# Editing a minibinder against a fungal phosphodiesterase

The starting design was a 70-residue minibinder that set two helices against the 2',3'-cyclic-nucleotide 3'-phosphodiesterase of Sphaerobolus stellatus.

Target sequence: MGRSLWLVPAVDSPSTLALDALVSSLAQEHASPRFIPHVTLASVPDEVTPKQVHDCANSLSPVSFFFEAVCAGTTFYQSIYIAIKETPALKYTQNFVQRKLKVVKETPNFPHMSLCYGEGDRGKIIDNLKEDGKVIDVAGGGVIVAASSMIQAAELWLVDTTGSPDEWNVLLKVFLSDRRD

Starting design: SSGLSSAEVDRRVREIMRFYKDRLSPEELERFRDAIVNHLVKKYGEENRELIERIYDEFYEMKVEEERRQ

Co-folded model of the target and the binder:
Amino acid sequence: MGRSLWLVPAVDSPSTLALDALVSSLAQEHASPRFIPHVTLASVPDEVTPKQVHDCANSLSPVSFFFEAVCAGTTFYQSIYIAIKETPALKYTQNFVQRKLKVVKETPNFPHMSLCYGEGDRGKIIDNLKEDGKVIDVAGGGVIVAASSMIQAAELWLVDTTGSPDEWNVLLKVFLSDRRD
Amino acid sequence: SSGLSSAEVDRRVREIMRFYKDRLSPEELERFRDAIVNHLVKKYGEENRELIERIYDEFYEMKVEEERRQ
């Protein structure tokens, strides 16, 4: 029973391809649901139309996700994730969609980008990722994941997240561009 | 220790460094040098540190030159 707004990395960049390959391999290895990498901004009430989302997105610009840490969560959908730095641009973007569309902001752990869903041994999975070089902690802060320390989100998606991840349905994709007007 | 010849370590590290060069900026390669080198040394053995550092710095200089030409 729910729709979500996602910020989605540019799908054909080398960094996005590498991240998607990592997410896919973790899903396969752990027999957990497949999904595309994203940061959830908000839950969307049913009365919000795709046109309203499209018009709202036209006022938004691409944002960067700076990777802070890889964390173990405690729930199925917040299980193993990249904690993303809450930059002013991300904070502005979430607040803008909330004010404009009256959506419910994503909390807690905003912003985060999941690497794997499920209830597996999260500590061991993270330890293996670090041993393999898929996750490298950086002294002074930050983390390298699949040879990237940041990624640019280029799209806003409206997604029906009813049911399991293989039943999720993308209702709208909007490319974000630098708006000067 | 890795048990691999220095030639095989060289080949594997270069393959990994191509992956990093395609994804990291010169500023990121500089900032992350110690983290990436230390990971590779842990993986391939301390006896290969000098080799790994030379390869890393070679790929860093390639990246800087590529960006100057653009």

Nothing was measured in a laboratory: every structure and every outcome here was a computed prediction.

On the binder's first helix, Phe19, Tyr20 and Arg23 gathered around target Ala147. Phe19 and Arg23 also touched target Ala18, and Arg23 reached target Pro14. On the second helix, Phe32, Ala35 and Ile36 together covered target Val138 and Ile144, while His39 rested against target Gly133 and Ile136. Binder Glu28 hydrogen-bonded to target Ser149, and binder Arg31 to the backbone of target Gly141.

Each variant was made from the best design so far, called the baseline, and compared with it.

## Variant 1: R23V

For the R23V variant, predicted affinity for the target fell sharply relative to the baseline. Binder Arg23 had lain across target Pro14, Ala18 and Ala147, and with valine the binder had no reliable placement. Arginine offers a long hydrocarbon stem as well as a charge, and this design may have depended on that reach.

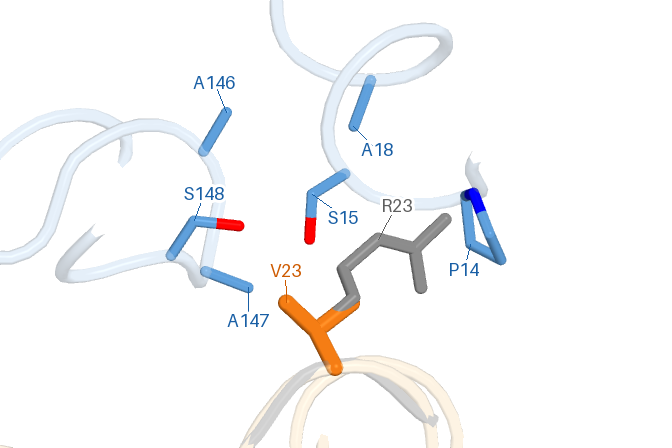
R23V laid onto the earlier design's pose, with the old side chain gray, the new one orange and target residues, including Pro14, Ala18 and Ala147, blue. The close-ups each come from a single predicted structure, whose polar contacts are dashed; some don't hold up in repeat predictions, and the text doesn't count them.

## Variant 2: D22W

The D22W variant was predicted to be a worse binder than the baseline. Asp22, on the binder's first helix, had made no steady contact with the target, and replacing its small acidic group with a large indole left the docking uncertain. The contacts did not explain the loss.

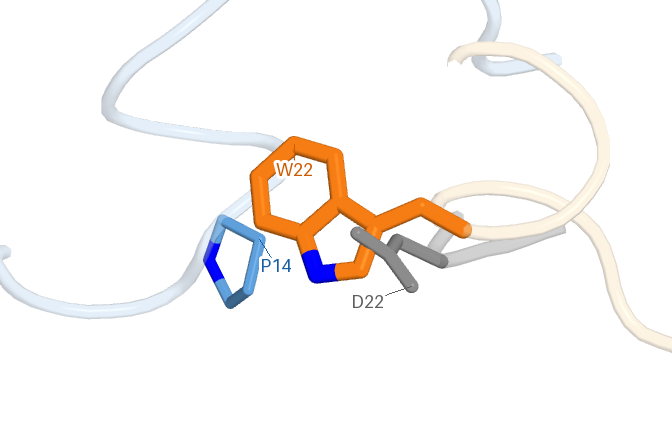
D22W beside target Pro14.

## Variant 3: A35E

The binder with A35E was expected to bind the target less avidly than the baseline. The methyl group of binder Ala35 had sat against target Val138, whereas the glutamate variant found no clear position. A longer, charged side chain probably fitted poorly against a hydrocarbon surface. The starting design remained the baseline.

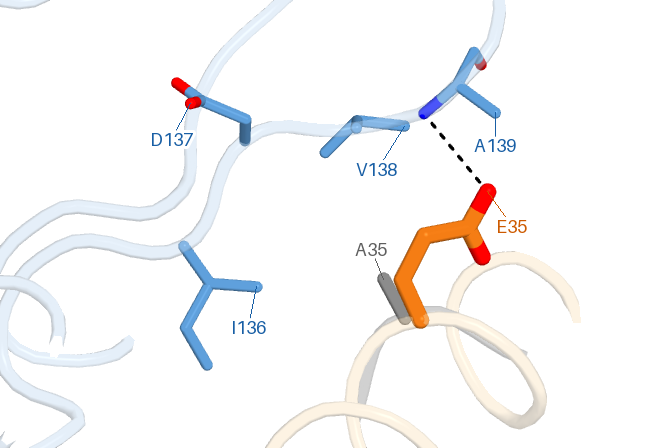
A35E with target Ile136, Asp137, Val138 and Ala139.

## Variant 4: Y20F

With Y20F, predicted affinity rose above that of the baseline. Binder Tyr20 had touched target Ala147, and Phe20 kept that contact while adding target Ile136. The two side chains differ only by a hydroxyl, which is costly to bury without a hydrogen-bond partner. Removing it plausibly let the ring settle against these nonpolar residues. Y20F was carried forward.

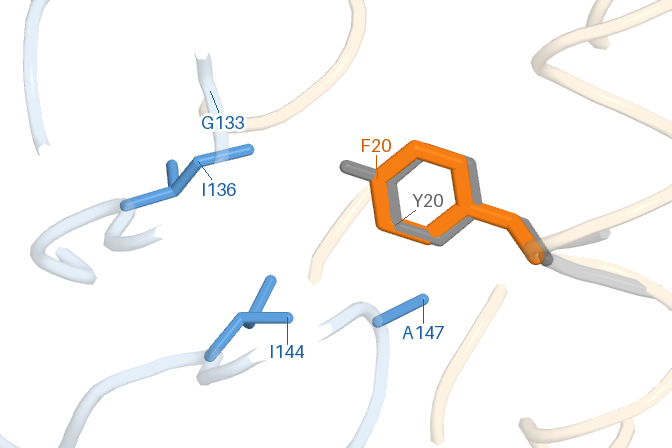
Y20F among target Gly133, Ile136, Ile144 and Ala147.

## Variant 5: F19Y+F20Y

The F19Y+F20Y variant was modelled as a far worse binder than the baseline. Both binder phenylalanines had contacted target Ala147, with Phe20 also on Ile136, and the pair of tyrosines gave no dependable complex. F20Y undid the previous gain. Because the starting design had docked with Tyr20, the extra hydroxyl at position 19 probably did harm too.

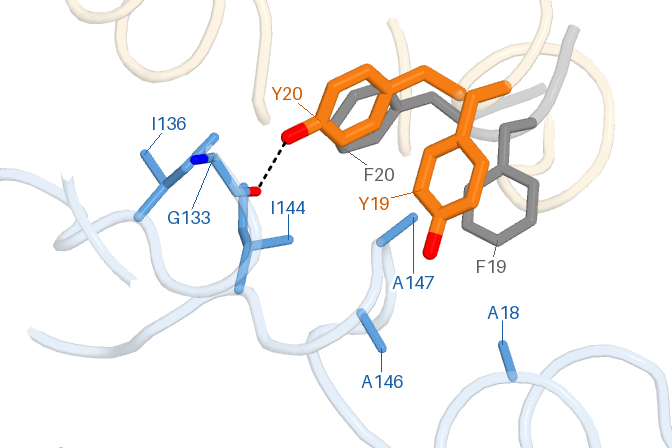
F19Y+F20Y near target Ala18, Ile136, Ala146 and Ala147.

## Variant 6: R23V

The binder with R23V, now alongside Phe20, was expected to bind much less avidly than the baseline. Binder Arg23 had still spanned target Pro14, Ala18 and Ala147, and shortening it again left the binding mode unresolved. Phe20 alone apparently could not make up for the missing reach.

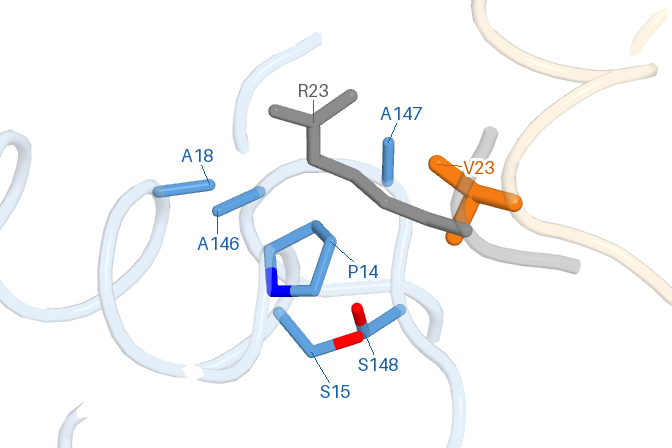
R23V with target Pro14, Ser15, Ala18 and Ala147.

## Variant 7: F32W

For the F32W variant, computed affinity dropped far below the baseline. Phe32, on the binder's second helix, had nestled among target Val138, Ile144 and Ser149. Tryptophan preserved the aromatic character but yielded no trustworthy arrangement, suggesting that its fused rings were too large or the wrong shape for this space.

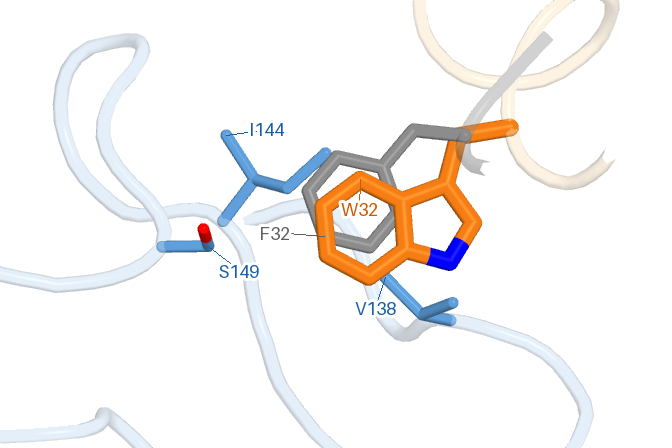
F32W against target Val138, Ile144 and Ser149.

## Variant 8: H39I

The H39I variant was a far worse binder than the baseline in the prediction. Binder His39 had leaned on target Gly133 and Ile136, and with isoleucine the binder could not be placed with confidence. Glycine leaves the backbone exposed, and a flat ring may lie against such a surface better than a branched chain does.

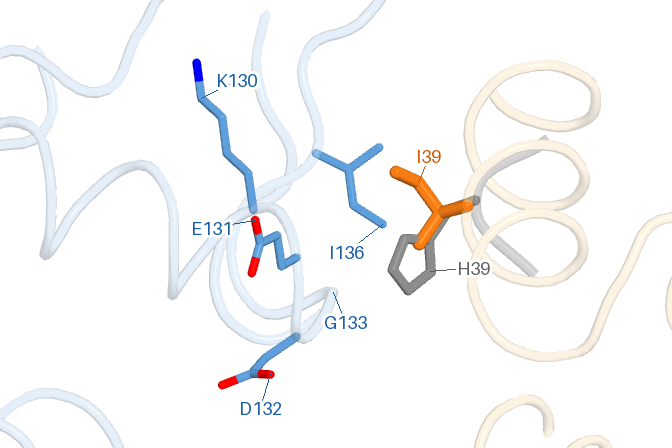
H39I near target Asp132, Gly133 and Ile136.

## Variant 9: E28Y

The binder with E28Y was expected to hold the target much less avidly than the baseline. Binder Glu28 had hydrogen-bonded to target Ser149, and no convincing complex emerged with tyrosine. A rigid ring probably could not stand in for a flexible carboxylate accepting a bond from serine. The baseline still carried Y20F alone.

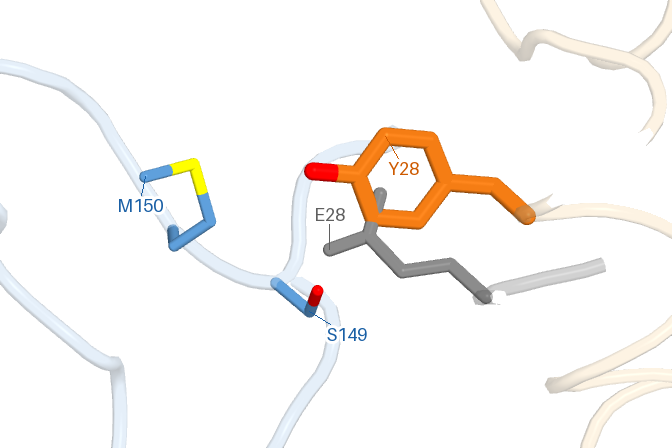
E28Y beside target Ser149 and Met150.

## Variant 10: H39W

For the H39W variant, predicted affinity rose relative to the baseline. Binder Trp39 retained the histidine's contacts with target Gly133 and Ile136, added Asp132, and formed hydrogen bonds to the backbone of target Lys130 and Glu131. An indole combines a broad, flat face with an NH donor, which likely suited the end of this target helix, where backbone carbonyls tend to be available. H39W joined the baseline.

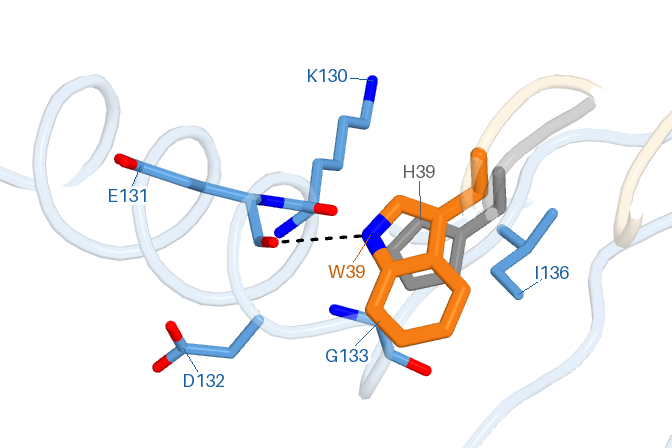
H39W with target Lys130, Glu131, Asp132, Gly133 and Ile136.

## Variant 11: D22W+L24M

The D22W+L24M variant was predicted to be a better binder than the baseline. In the loop between the two binder helices, Leu24 had only grazed target Ala147 and Ser148, whereas Met24 settled onto Ile144 and Ala147. Binder position 22 had no steady contact before or after. Nearby, binder Arg23 gained hydrogen bonds to target Ser15, Ser148 and the backbone of Ala146, while binder Glu28 lost its bond to target Ser149.

Methionine's flexible, unbranched chain may have reached the hydrophobic patch more easily. Neither edit was tried alone on this baseline, however, so the gain belonged to the pair, and both were kept.

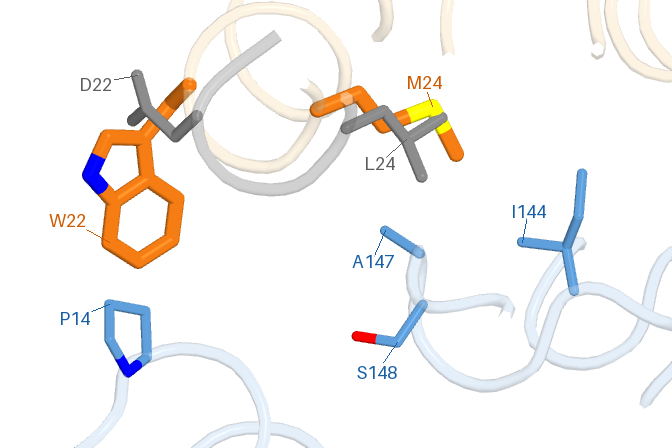
D22W+L24M with target Pro14, Ile144, Ala147 and Ser148.

## Variant 12: W39L

The binder with W39L was expected to bind far less avidly than the baseline. Binder Trp39 had bonded to the backbone of target Lys130 and Glu131 and covered Asp132, Gly133 and Ile136. With leucine, the docking became uncertain. Like isoleucine earlier, leucine lacks both a ring and a side-chain donor, so hydrophobicity alone seemed insufficient here.

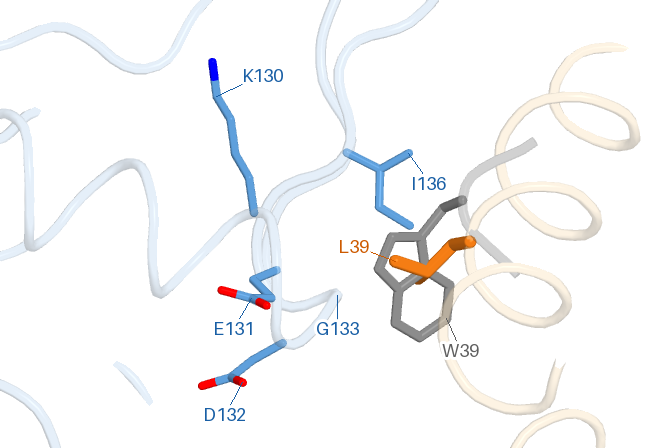
W39L near target Lys130, Glu131, Gly133 and Ile136.

## Variant 13: F20R

With F20R, modelled affinity fell steeply from the baseline. Binder Phe20 had rested on target Ile136 and Ala147, and the arginine variant had no well-defined placement. Neither target side chain can compensate a buried charge, so the result fitted the earlier preference for phenylalanine over the more polar tyrosine.

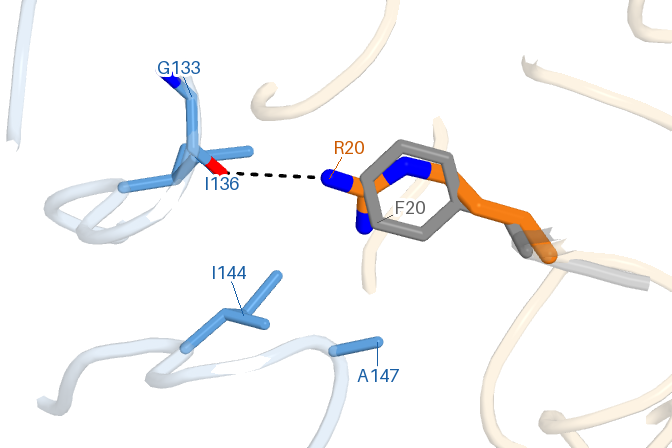
F20R among target Gly133, Ile136, Ile144 and Ala147.

## Variant 14: R23N

The R23N variant was computed to be a worse binder than the baseline. Binder Asn23 still touched target Ala147 but made none of the arginine's hydrogen bonds to Ser15, Ser148 and the Ala146 backbone. Asparagine was presumably too short to bridge those partners. Binder Glu28 regained its bond to target Ser149, which did not offset the loss.

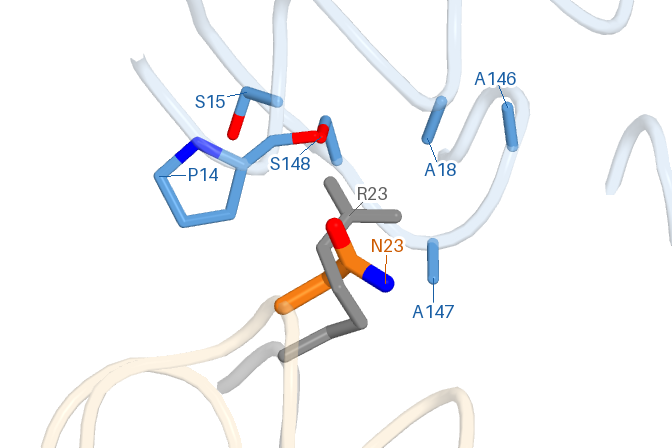
R23N with target Ser15, Ala146, Ala147 and Ser148.

## Variant 15: E28S

The binder with E28S was expected to bind less avidly than the baseline. Binder Glu28 had only brushed target Ser149 at this stage, and Ser28 made no steady contact. Binder Met24 also lost its hold on target Ile144, so even a lightly engaged glutamate may have helped position its neighbours.

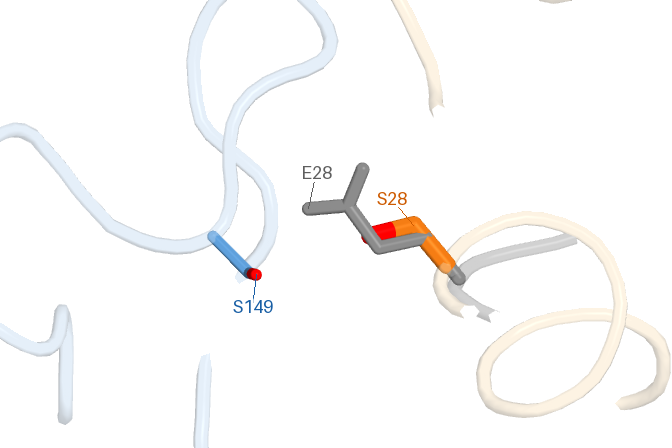
E28S beside target Ser149.

## Variant 16: F20W+R23H

For the F20W+R23H variant, predicted affinity fell far below the baseline. Binder Trp20 kept target Ile136 and Ala147 and added Ile144. Binder His23 touched target Pro14 and Ala147 but lacked the arginine's hydrogen bonds. Elsewhere, binder Met24 came away from target Ala147, and binder Glu28 bonded to target Ser149 again. Crowding by the larger ring, the lost bonds or both could have been responsible.

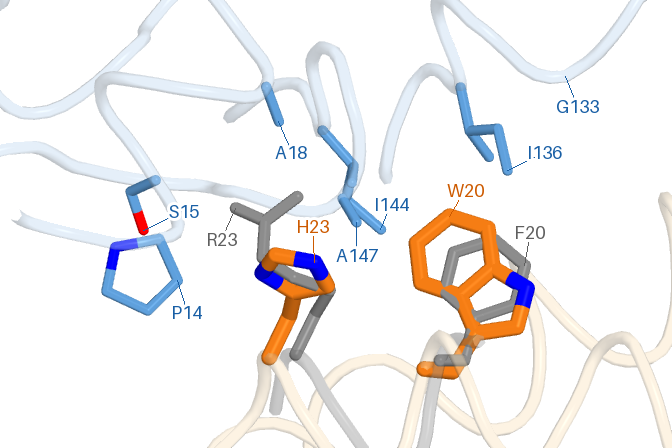
F20W+R23H near target Pro14, Ile136, Ile144 and Ala147.

## Variant 17: A35L

The A35L variant was modelled as a much worse binder than the baseline. Binder Ala35 had lain against target Val138, and leucine left no credible fit. Since a charged and a hydrophobic replacement both fared badly, limited room was the simplest inference. The baseline stayed at Y20F+D22W+L24M+H39W.

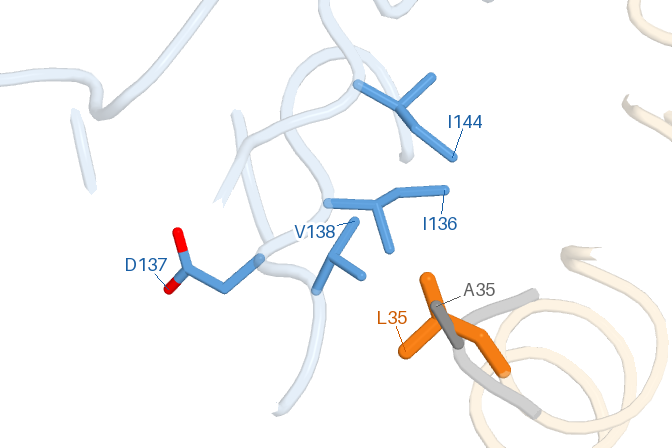
A35L with target Ile136, Asp137, Val138 and Ile144.

## Variant 18: R23V

The binder with R23V was expected to bind the target more avidly than this baseline. Binder Val23 gave up the arginine's hydrogen bonds and sat against target Ser15 and Ala147. Its neighbours gained contacts: binder Phe19 with target Ala18 and Ala146, and binder Trp22 with target Leu17.

The same edit had twice caused a large predicted loss, before Trp22, Met24 and Trp39 were present. With that added support, a compact nonpolar residue may have let the first helix fit more closely, although no variant showed which earlier edit mattered. R23V was kept.

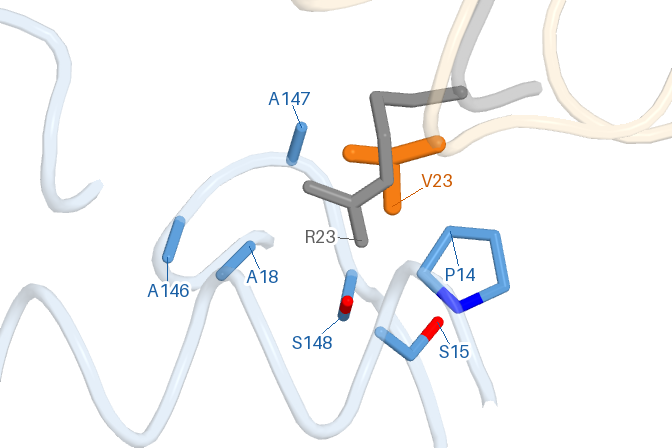
R23V among target Pro14, Ser15, Ala18, Ala146 and Ala147.

## The final design

The best design carried Y20F+D22W+R23V+L24M+H39W. It was predicted to bind far better than the starting design, with a confidently modelled interface.

Final sequence: SSGLSSAEVDRRVREIMRFFKWVMSPEELERFRDAIVNWLVKKYGEENRELIERIYDEFYEMKVEEERRQ

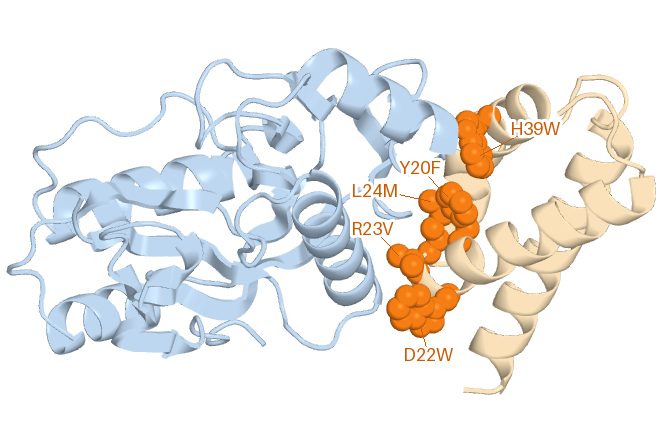
The whole final complex, with the target pale blue, the binder pale orange and side chains that differ from the start as orange spheres.

## What this target wanted from a binder

The predictions favored a largely nonpolar cover over target Ile136, Val138, Ile144 and Ala147. Binder Phe19, Phe20, Met24, Phe32 and Ile36 supplied it, and Trp22 extended it to target Pro14 and Leu17. At binder position 39, they favored tryptophan, which lay over target Gly133 and bonded to the backbone of Lys130. At position 28, glutamate was preferred to serine or tyrosine, and it bonded to target Ser149 in the final complex.

The predictions disfavored arginine at binder position 20, paired tyrosines at 19 and 20, larger side chains at 32 and 35, and branched aliphatic ones at 39. Position 23 depended on its surroundings: arginine was favored in the earlier designs and valine once the interface had broadened, so an edit rejected early was worth retesting after other positions had changed.